# Design review: a minibinder against a bacterial CBS domain-containing protein

The target is a bacterial CBS domain-containing protein, or possibly one domain of it.

Target sequence: MAHTARILACDVIAVPPTDSVLAACRLMRDKRVGCVLVTEGGRIVGVFTERDLLTRVVPSELPPADTPVSAVMSKEVQSVGADEPVERVFELLSARRFRHVPIVEGGRPIGMVSLSDFAGILREVFAEEAYLRYFVDYCEARPQSR

Starting binder sequence: SELEKEAVFMVAKSIFKSLSEGKDAIIYLNPEIAEILSKIMEIEVDDDGNIIIVINKERIETLVKRYVKKKKQ

The two are predicted to dock like this:
């Protein structure tokens, strides 16, 4: 059966733009994810990531409890439609333009995919963990624009 | 090595293409890639003598659905 990106749909982990960095970080910790979507009216307005914490919040000494995620989030988000081919998600992640790709339906997020998700899927294909590292290394060999 | 990275990327690309097309992943190998992948995957020879890896589309579906379920969709 031919599959679209919908097969990758999962729980969406999101916060409103007015939530604090601290609240977002606690959600990331509790859900064991490296990023959260920032949504307003059910639509994506940005993404807040571990990289944003490391590069924007901490060096600027911004207080996490008093800083809204909208002040430090990444606004450039590339998504894939739920009816687009699954391979499209692989293309975006393997080209290293984005670390996380939301899956959307009707303008609303229904999932989020990362390279680590692909590594997790591939774990059962390869007999040896070292080869999963080769996949990740190949995908990360080129500089990211972000 | 670069050849090992390329070999693994070929397999990954074929898996996700298989999902998109609804077909088995069939990967045609040259001898160098075949030597690398033979250490971690089963290799076959088809009726024409080509060295291939075949990954059943139903297995690919199962692996992906199992992973997504672990993320508590």
């Amino acid at each position: 059966m031919a599959h679209t990106a919908r097969i990758l749909a999962c729980d969406v982990i999101a916060v409103p733009p007015t939530d604090s960095v601290l609240a977002a970080c606690r959600l990331m910790r509790d859900k064991r994810v490296g990023c959260v979507l920032v949504t307003e009216g059910g639509r994506i307005v940005g993404v807040f990531t571990e990289r944003d914490l490391l590069t924007r919040v901490v060096p600027s000494e911004l207080p996490p409890a008093d800083t809204p995620v909208s002040a430090v989030m990444s606004k450039e988000v590339q998504s894939v439609g739920a009816d687009e081919p699954v391979e499209r998600v692989f293309e975006l992640l393997s080209a290293r333009r984005f670390r996380h790709v939301p899956i959307v339906e009707g303008g609303r997020p229904i999932g989020m995919v990362s390279l680590s998700d692909f590594a997790g899927i591939l774990r059962e294909v390869f007999a040896e963990e070292a080869y999963l590292r080769y996949f990740v290394d190949y995908c990360e060999a080129r500089p990211q624009s972000r | 090595s670069e050849l090992e990275k390329e070999a693994v990327f070929m397999v990954a690309k074929s898996i996700f293409k298989s999902l998109s097309e609804g077909k088995d992943a069939i990967i045609y190998l040259n001898p160098e890639i075949a030597e690398i992948l033979s250490k971690i995957m089963e290799i076959e020879v088809d009726d024409d003598g080509n060295i291939i890896i075949v990954i059943n589309k139903e297995r690919i579906e199962t692996l992906v659905k199992r992973y997504v379920k672990k993320k508590k969709q």

All structures here are computer models, and all effects on binding are predicted from them rather than measured.

## Helix 1 and the adjoining loop

The first variant, F9N, replaces a binder phenylalanine in helix 1 that rests against target F90, S94, Y138 and C139. With F9N, the modelled complex seems more loosely bound, so the starting design remains the parent sequence. N9 only grazes that patch, and binder E4 and K5 lose contacts with the target's tyrosines. A small polar amide probably cannot cover this largely aromatic surface.

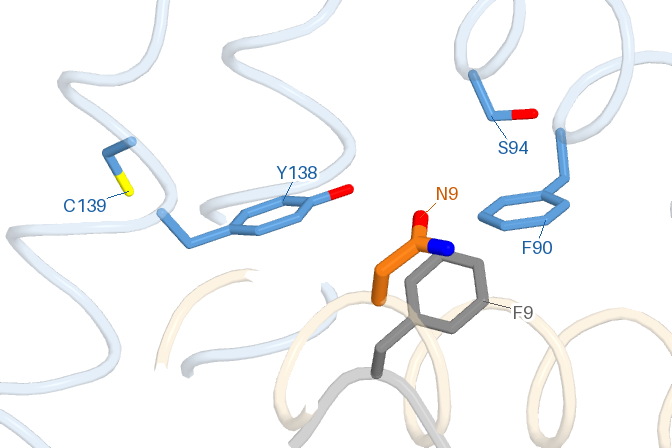
F9N beside target F90, S94, Y138 and C139, with the old side chain gray, the new one orange and target residues blue. The close-ups each come from a single predicted structure, whose polar contacts are dashed; some don't hold up in repeat predictions, and the text doesn't count them.

G22S alters a binder loop glycine that lightly brushes target M1 and A2. The prediction is strongly unfavorable. The variant has no reliable placement on the target, so contacts cannot explain the result. The loop may need a backbone shape that glycine adopts more easily than serine.

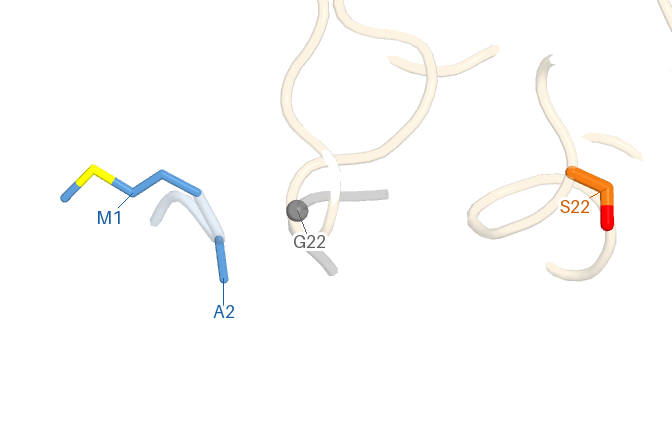
G22S laid onto the parent's pose, near target M1 and A2.

## Contacts with the target's N-terminal stretch and V86

V64W enlarges a helix 3 valine that touches target I7 and I121. Against the target, it makes for a far worse predicted binder. No dependable bound arrangement emerges, possibly because the indole ring is too large for the space valine occupies.

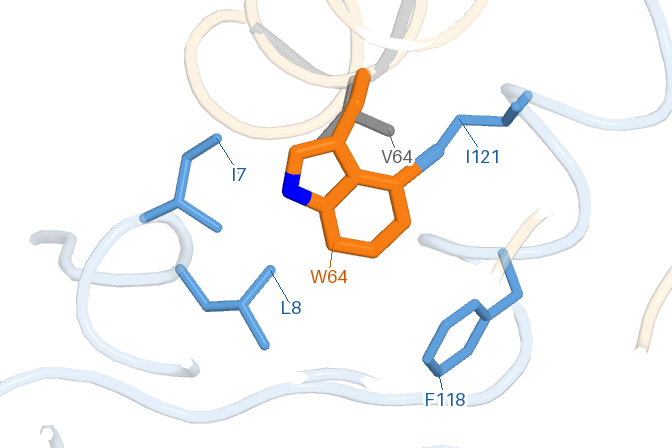
V64W with target I7, L8, F118 and I121.

S20T adds a methyl group to the helix 1 serine that hydrogen-bonds to the backbone of target V86 and E87. Modelling suggests that it leaves recognition of the target about the same, and it is not carried forward. T20 keeps those bonds and also touches target P85. The shared hydroxyl is probably what matters.

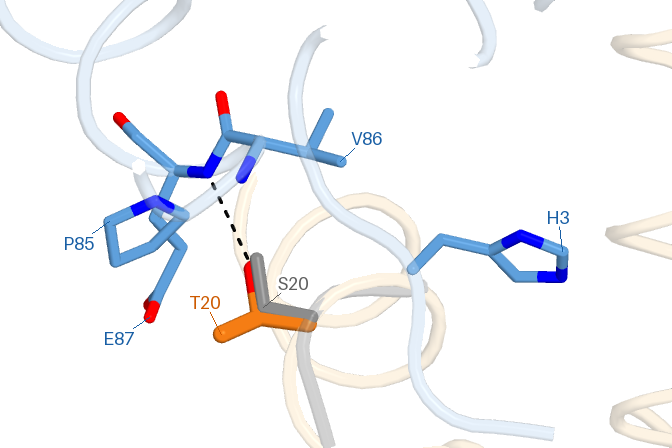
S20T with target H3, P85, V86 and E87.

## Helix 2 and the interface edges

P31E replaces a helix 2 proline that has no consistent contact with the target. With P31E, the modelled complex seems more tightly bound, and this variant becomes the parent sequence. E31 has no regular partner on the target either, so contacts do not explain the gain. Glutamate may suit the helix better, or its charge may act indirectly.

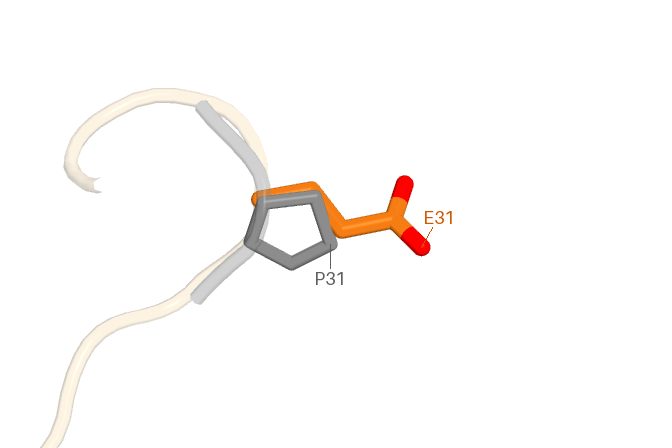
P31E, with no target residue close enough to be drawn.

S1G/L19F/K72R changes binder S1, which skims target Y134, and K72, which lies against target C10. It also changes L19 in helix 1, which touches target H3, I7 and V86 and shares a backbone hydrogen bond with H3. The predicted effect is favorable, and all three mutations enter the parent sequence.

F19 touches the same residues, the backbone bond to target H3 passes to binder S20, and R72 hydrogen-bonds to the backbone of target I7 and A9. Binder F16 gains contact with target L122, while binder E4, V64 and V68 give up some interactions. Fuller packing by the ring and the reach of arginine could both help, but this variant cannot separate them.

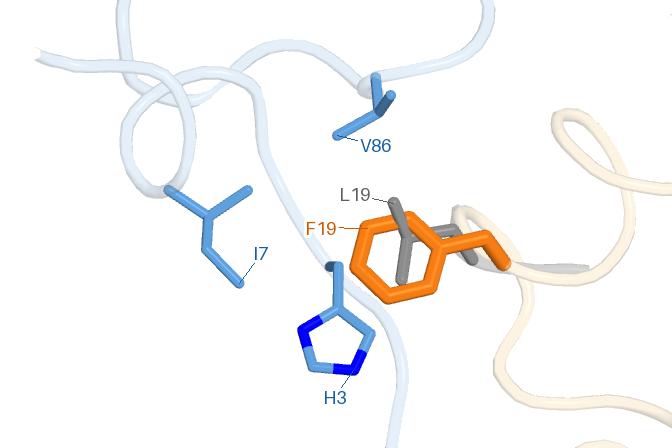
L19F with target H3, I7 and V86.

F19L/I40V/R72K reverses the mutations at binder positions 19 and 72 and shortens I40, a helix 2 residue lying against target F126 and Y131. It makes for a worse predicted binder and is set aside. L19 recovers its backbone bond to target H3, while K72 trades arginine's hydrogen bonds for contact with target C10. V40 shifts to target A127, E128 and Y131, and binder F9 and F16 lose some packing. Undoing the earlier gain may contribute, though no mutation is isolated.

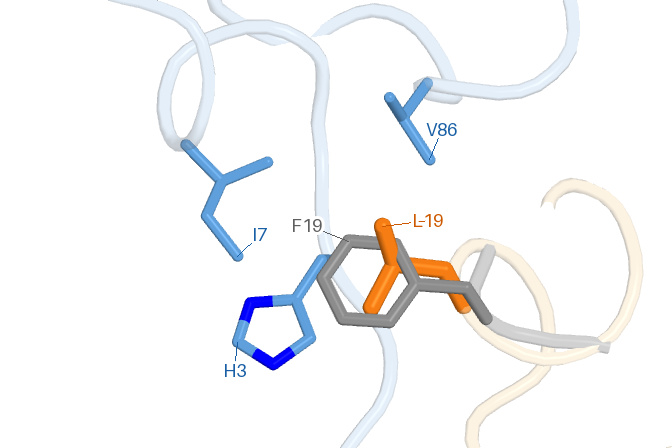
F19L with target H3, I7 and V86.

## Helix 3 along target D117 to E124

L63A/R66K/Y67W changes three helix 3 residues. L63 touches target E124, R66 forms a salt bridge with it, and Y67 lies over target D117, G120 and I121 while hydrogen-bonding to D117. Modelling suggests that this variant greatly hinders recognition of the target.

A63 still reaches target E124 and adds V125, and K66 keeps the salt bridge. W67 adds target L8 but now bonds to the backbone of D117. Farther away, binder E4 and K5 lose contact with target Y134. Losing the tyrosine's hydrogen bond or the leucine's bulk could be costly, but the contacts give no clear cause.

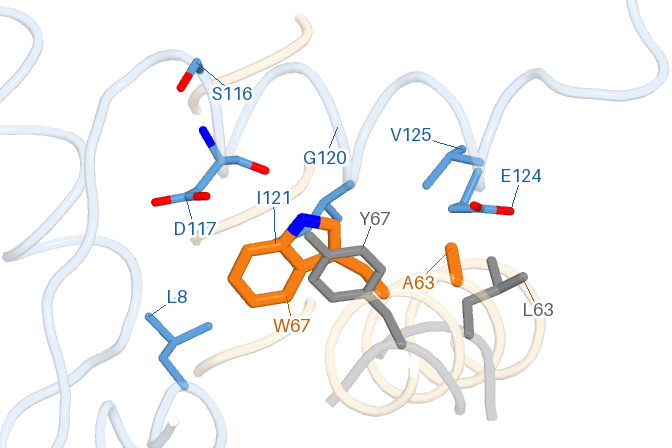
Y67W and L63A with target L8, D117, G120, I121, E124 and V125.

## The ends of helix 1 and the target's Y131 patch

G1W/V11F/S20Y puts aromatic rings at three binder positions. G1 grazes target Y134, V11 touches target F126, and S20 bonds to the backbone of target H3, V86 and E87. With these mutations, the modelled complex seems far more loosely bound. The binder cannot be placed with confidence. Crowding at position 20 is plausible, since tyrosine cannot put its hydroxyl where serine or threonine does, but the other rings may also interfere.

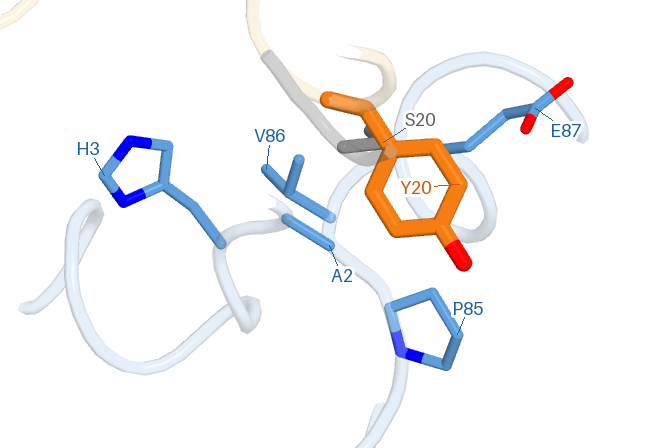
S20Y with target A2, H3, P85, V86 and E87.

I40V, on its own, trims the binder isoleucine that touches target F126 and Y131. The prediction is strongly unfavorable, and the parent sequence keeps I40. V40 leaves target F126 and sits against E128 and Y131, while the backbone of binder I36 gains a hydrogen bond to target Y131. Less hydrophobic cover on F126 may be the cost in this background.

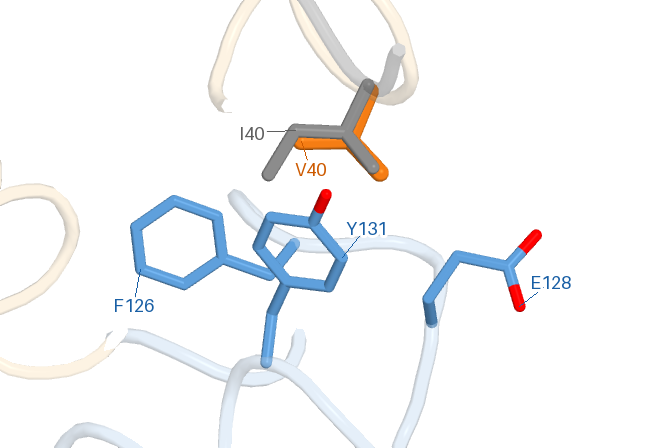
I40V with target F126, E128 and Y131.

E4L/V8T/R72M changes binder E4, which touches target Y134, and V8, which nestles among target F126, Y131, Y134 and F135. It also replaces the arginine bonded to the backbone of target I7 and A9. This makes for a far worse predicted binder, with no trustworthy bound pose. Threonine brings a hydroxyl into an aromatic cluster, and methionine lacks arginine's hydrogen-bond donors. Either could matter, as could the lost charge at position 4.

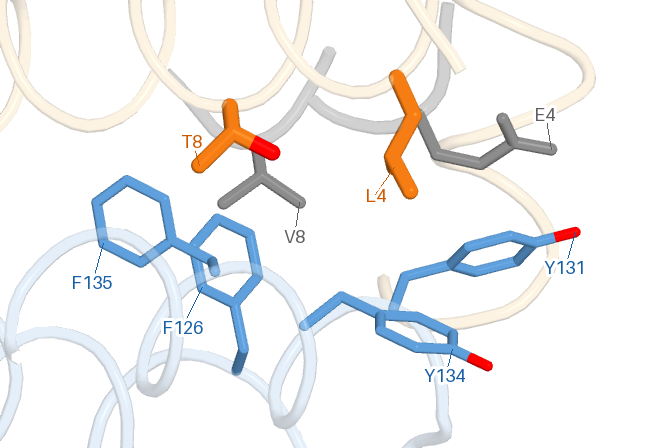
V8T and E4L with target F126, Y131, Y134 and F135.

F19L alone removes the binder ring that contacts target H3, I7 and V86. Modelling suggests that it hinders recognition of the target, so F19 stays. L19 touches the same residues and takes back the H3 backbone bond from binder S20. Binder V64 and V68 regain contacts, but R72 loses its bond to target I7. This isolates a preference for phenylalanine, probably because it fills the site more completely.

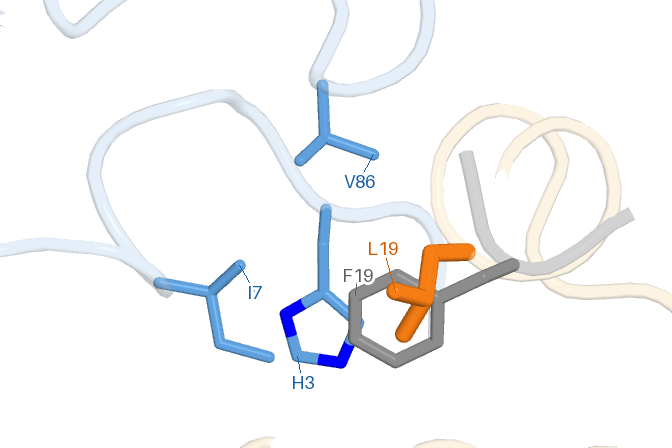
F19L beside target H3, I7 and V86.

I33Q/I40V/T62S shortens binder I40, which lies on target F126 and Y131, and changes I33 in helix 2 and T62 in helix 3, neither in regular contact with the target. With these mutations, the modelled complex seems more tightly bound, and all three join the parent sequence.

Q33 and S62 also lack consistent partners. V40 touches target A127, E128 and Y131, and binder I36 bonds through its backbone to Y131. Binder M41 reaches target F126 and V68 regains target L8, though R72 loses its bond to target I7. M41 may make up for the shorter valine, but that contact also appears in the less favorable F19L/I40V/R72K. Since I40V alone does badly, the gain seems to depend on I33Q, T62S or both, in a way the contacts do not settle.

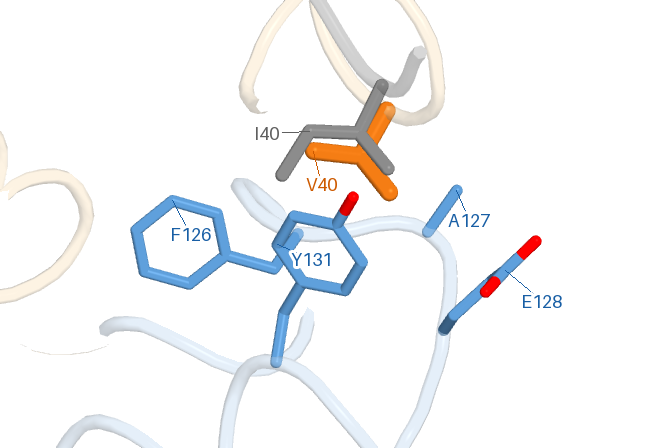
I40V with target F126, A127, E128 and Y131.

K17Q/E21F/V64R changes binder K17, which touches target E87, E21, which skims target M1 and A2, and V64, which contacts target I7 and I121. The predicted effect is strongly unfavorable, and the binder's position becomes uncertain. A long, charged side chain may fit position 64 as poorly as tryptophan seems to, although the helix 1 mutations could share the blame.

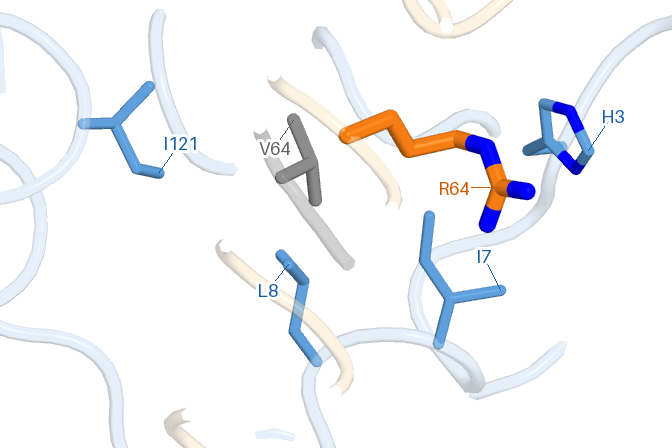
V64R with target H3, I7, L8 and I121.

## Along the binding face of helix 1

F9Y/I36S/R72K adds a hydroxyl to binder F9, which sits against target F90, S94, F135, Y138 and C139. Binder I36 bonds through its backbone to target Y131, and R72 bonds to the backbone of target A9 and touches C10. The variant makes for a far worse predicted binder.

Y9 keeps its neighbors and adds a hydrogen bond to target S94, and S36 keeps the backbone bond, but K72 only brushes target A9. Burying a hydroxyl, weakening helix 2 or losing the arginine's contacts might each outweigh the new bond.

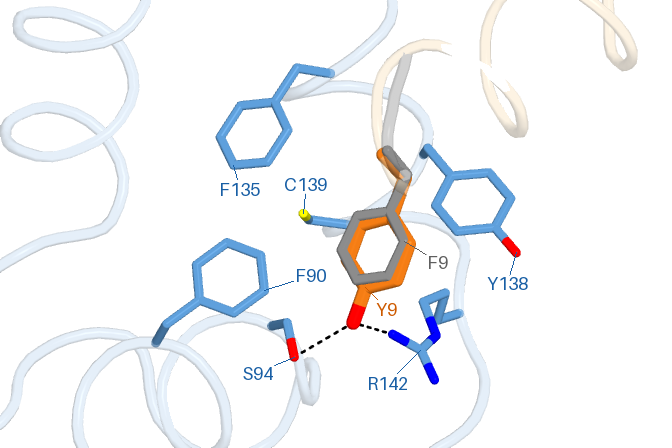
F9Y with target F90, S94, F135, Y138 and C139.

E4G removes the binder side chain that leans on target Y134. Modelling suggests that it greatly hinders recognition of the target. G4 scarcely reaches that tyrosine, binder V8 loses it too, and binder K5 loses target D137. Glycine probably loosens the start of the helix as well as removing a contact.

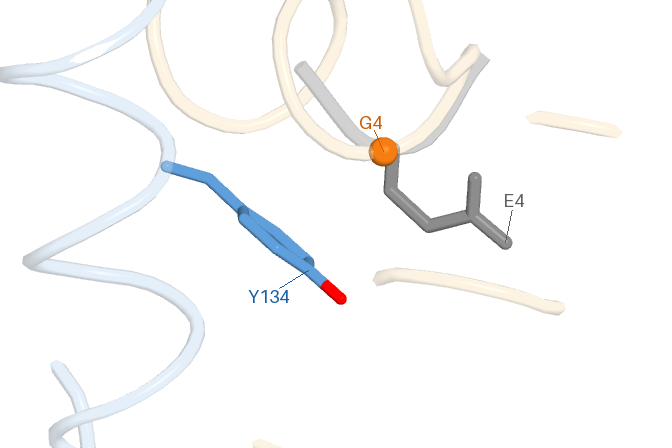
E4G with target Y134.

F16W enlarges a binder ring set among target F90, F118, I121 and L122. With F16W, the modelled complex seems far more loosely bound. W16 gains target V86 but loses L122, and binder S20 loses its hydrogen bond to the backbone of target E87. The larger ring likely sits differently in the pocket and disturbs the neighboring polar anchor.

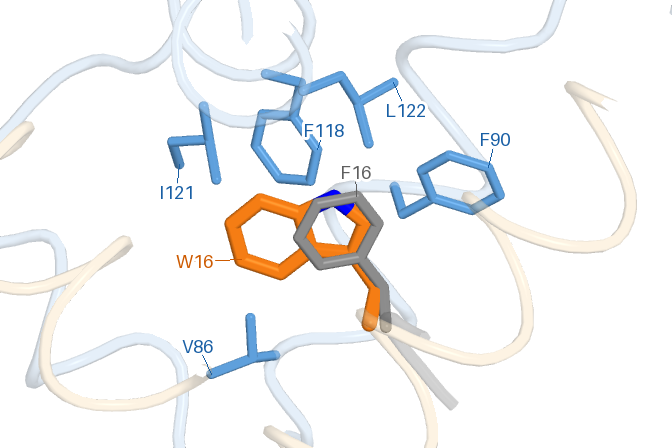
F16W with target V86, F90, F118, I121 and L122.

S20Y/E21F/G22W replaces the binder serine bonded to the backbone of target H3, V86 and E87, along with two residues that graze target M1 and A2. The prediction is strongly unfavorable, and no reliable complex results. This echoes the other variants carrying S20Y or lacking G22 and suggests that the end of helix 1 tolerates little added bulk, without identifying a single cause.

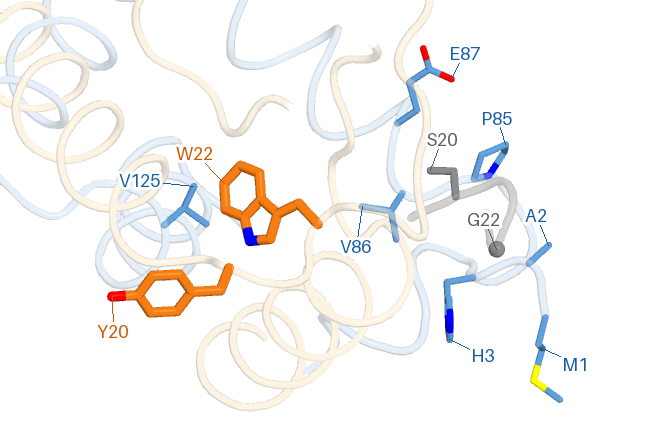
G22W and S20Y laid onto the parent's pose, near target M1, A2, H3, P85, V86 and E87.

## What the target wants from a binder

The best design carries S1G/L19F/P31E/I33Q/I40V/T62S/K72R. It is predicted to bind far better than the starting design, and its interface is modelled with confidence.

Final binder sequence: GELEKEAVFMVAKSIFKSFSEGKDAIIYLNEEQAEILSKVMEIEVDDDGNIIIVINKERIESLVKRYVKKKRQ

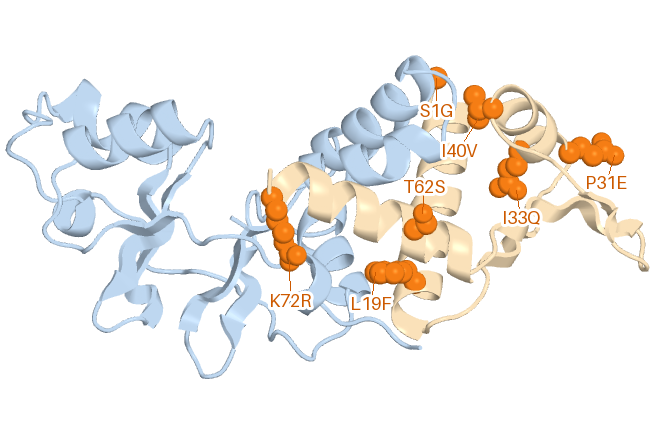
The whole final complex, with the target pale blue, the binder pale orange and side chains that differ from the start as orange spheres.

The predictions favor a hydrophobic face on binder helix 1. Phenylalanine is preferred to asparagine at position 9, to tryptophan at 16 and to leucine at 19, while the smaller V8, V11 and A12 meet the target's aromatic rings. At the ends of this face, they favor glutamate over glycine at 4, a small hydroxyl side chain at 20 for the backbone of target V86 and E87, and glycine at 22.

On helix 3, the favored design has a compact valine at 64 against target I7 and I121. Binder R66 pairs with target E124, Y67 and K71 engage target D117, and R72 reaches the backbone of target A9, though none of these four is varied alone. On helix 2, glutamate is favored over proline at 31, and valine at 40 is favored only in the company of I33Q/T62S.

The predictions argue against added bulk at binder positions 16 and 64, and probably against large rings at 20 to 22 or added polarity at 8 and 9. They also favor judging mutations in context, since a new hydrogen bond can accompany a large predicted loss and residues outside the interface can bring a gain.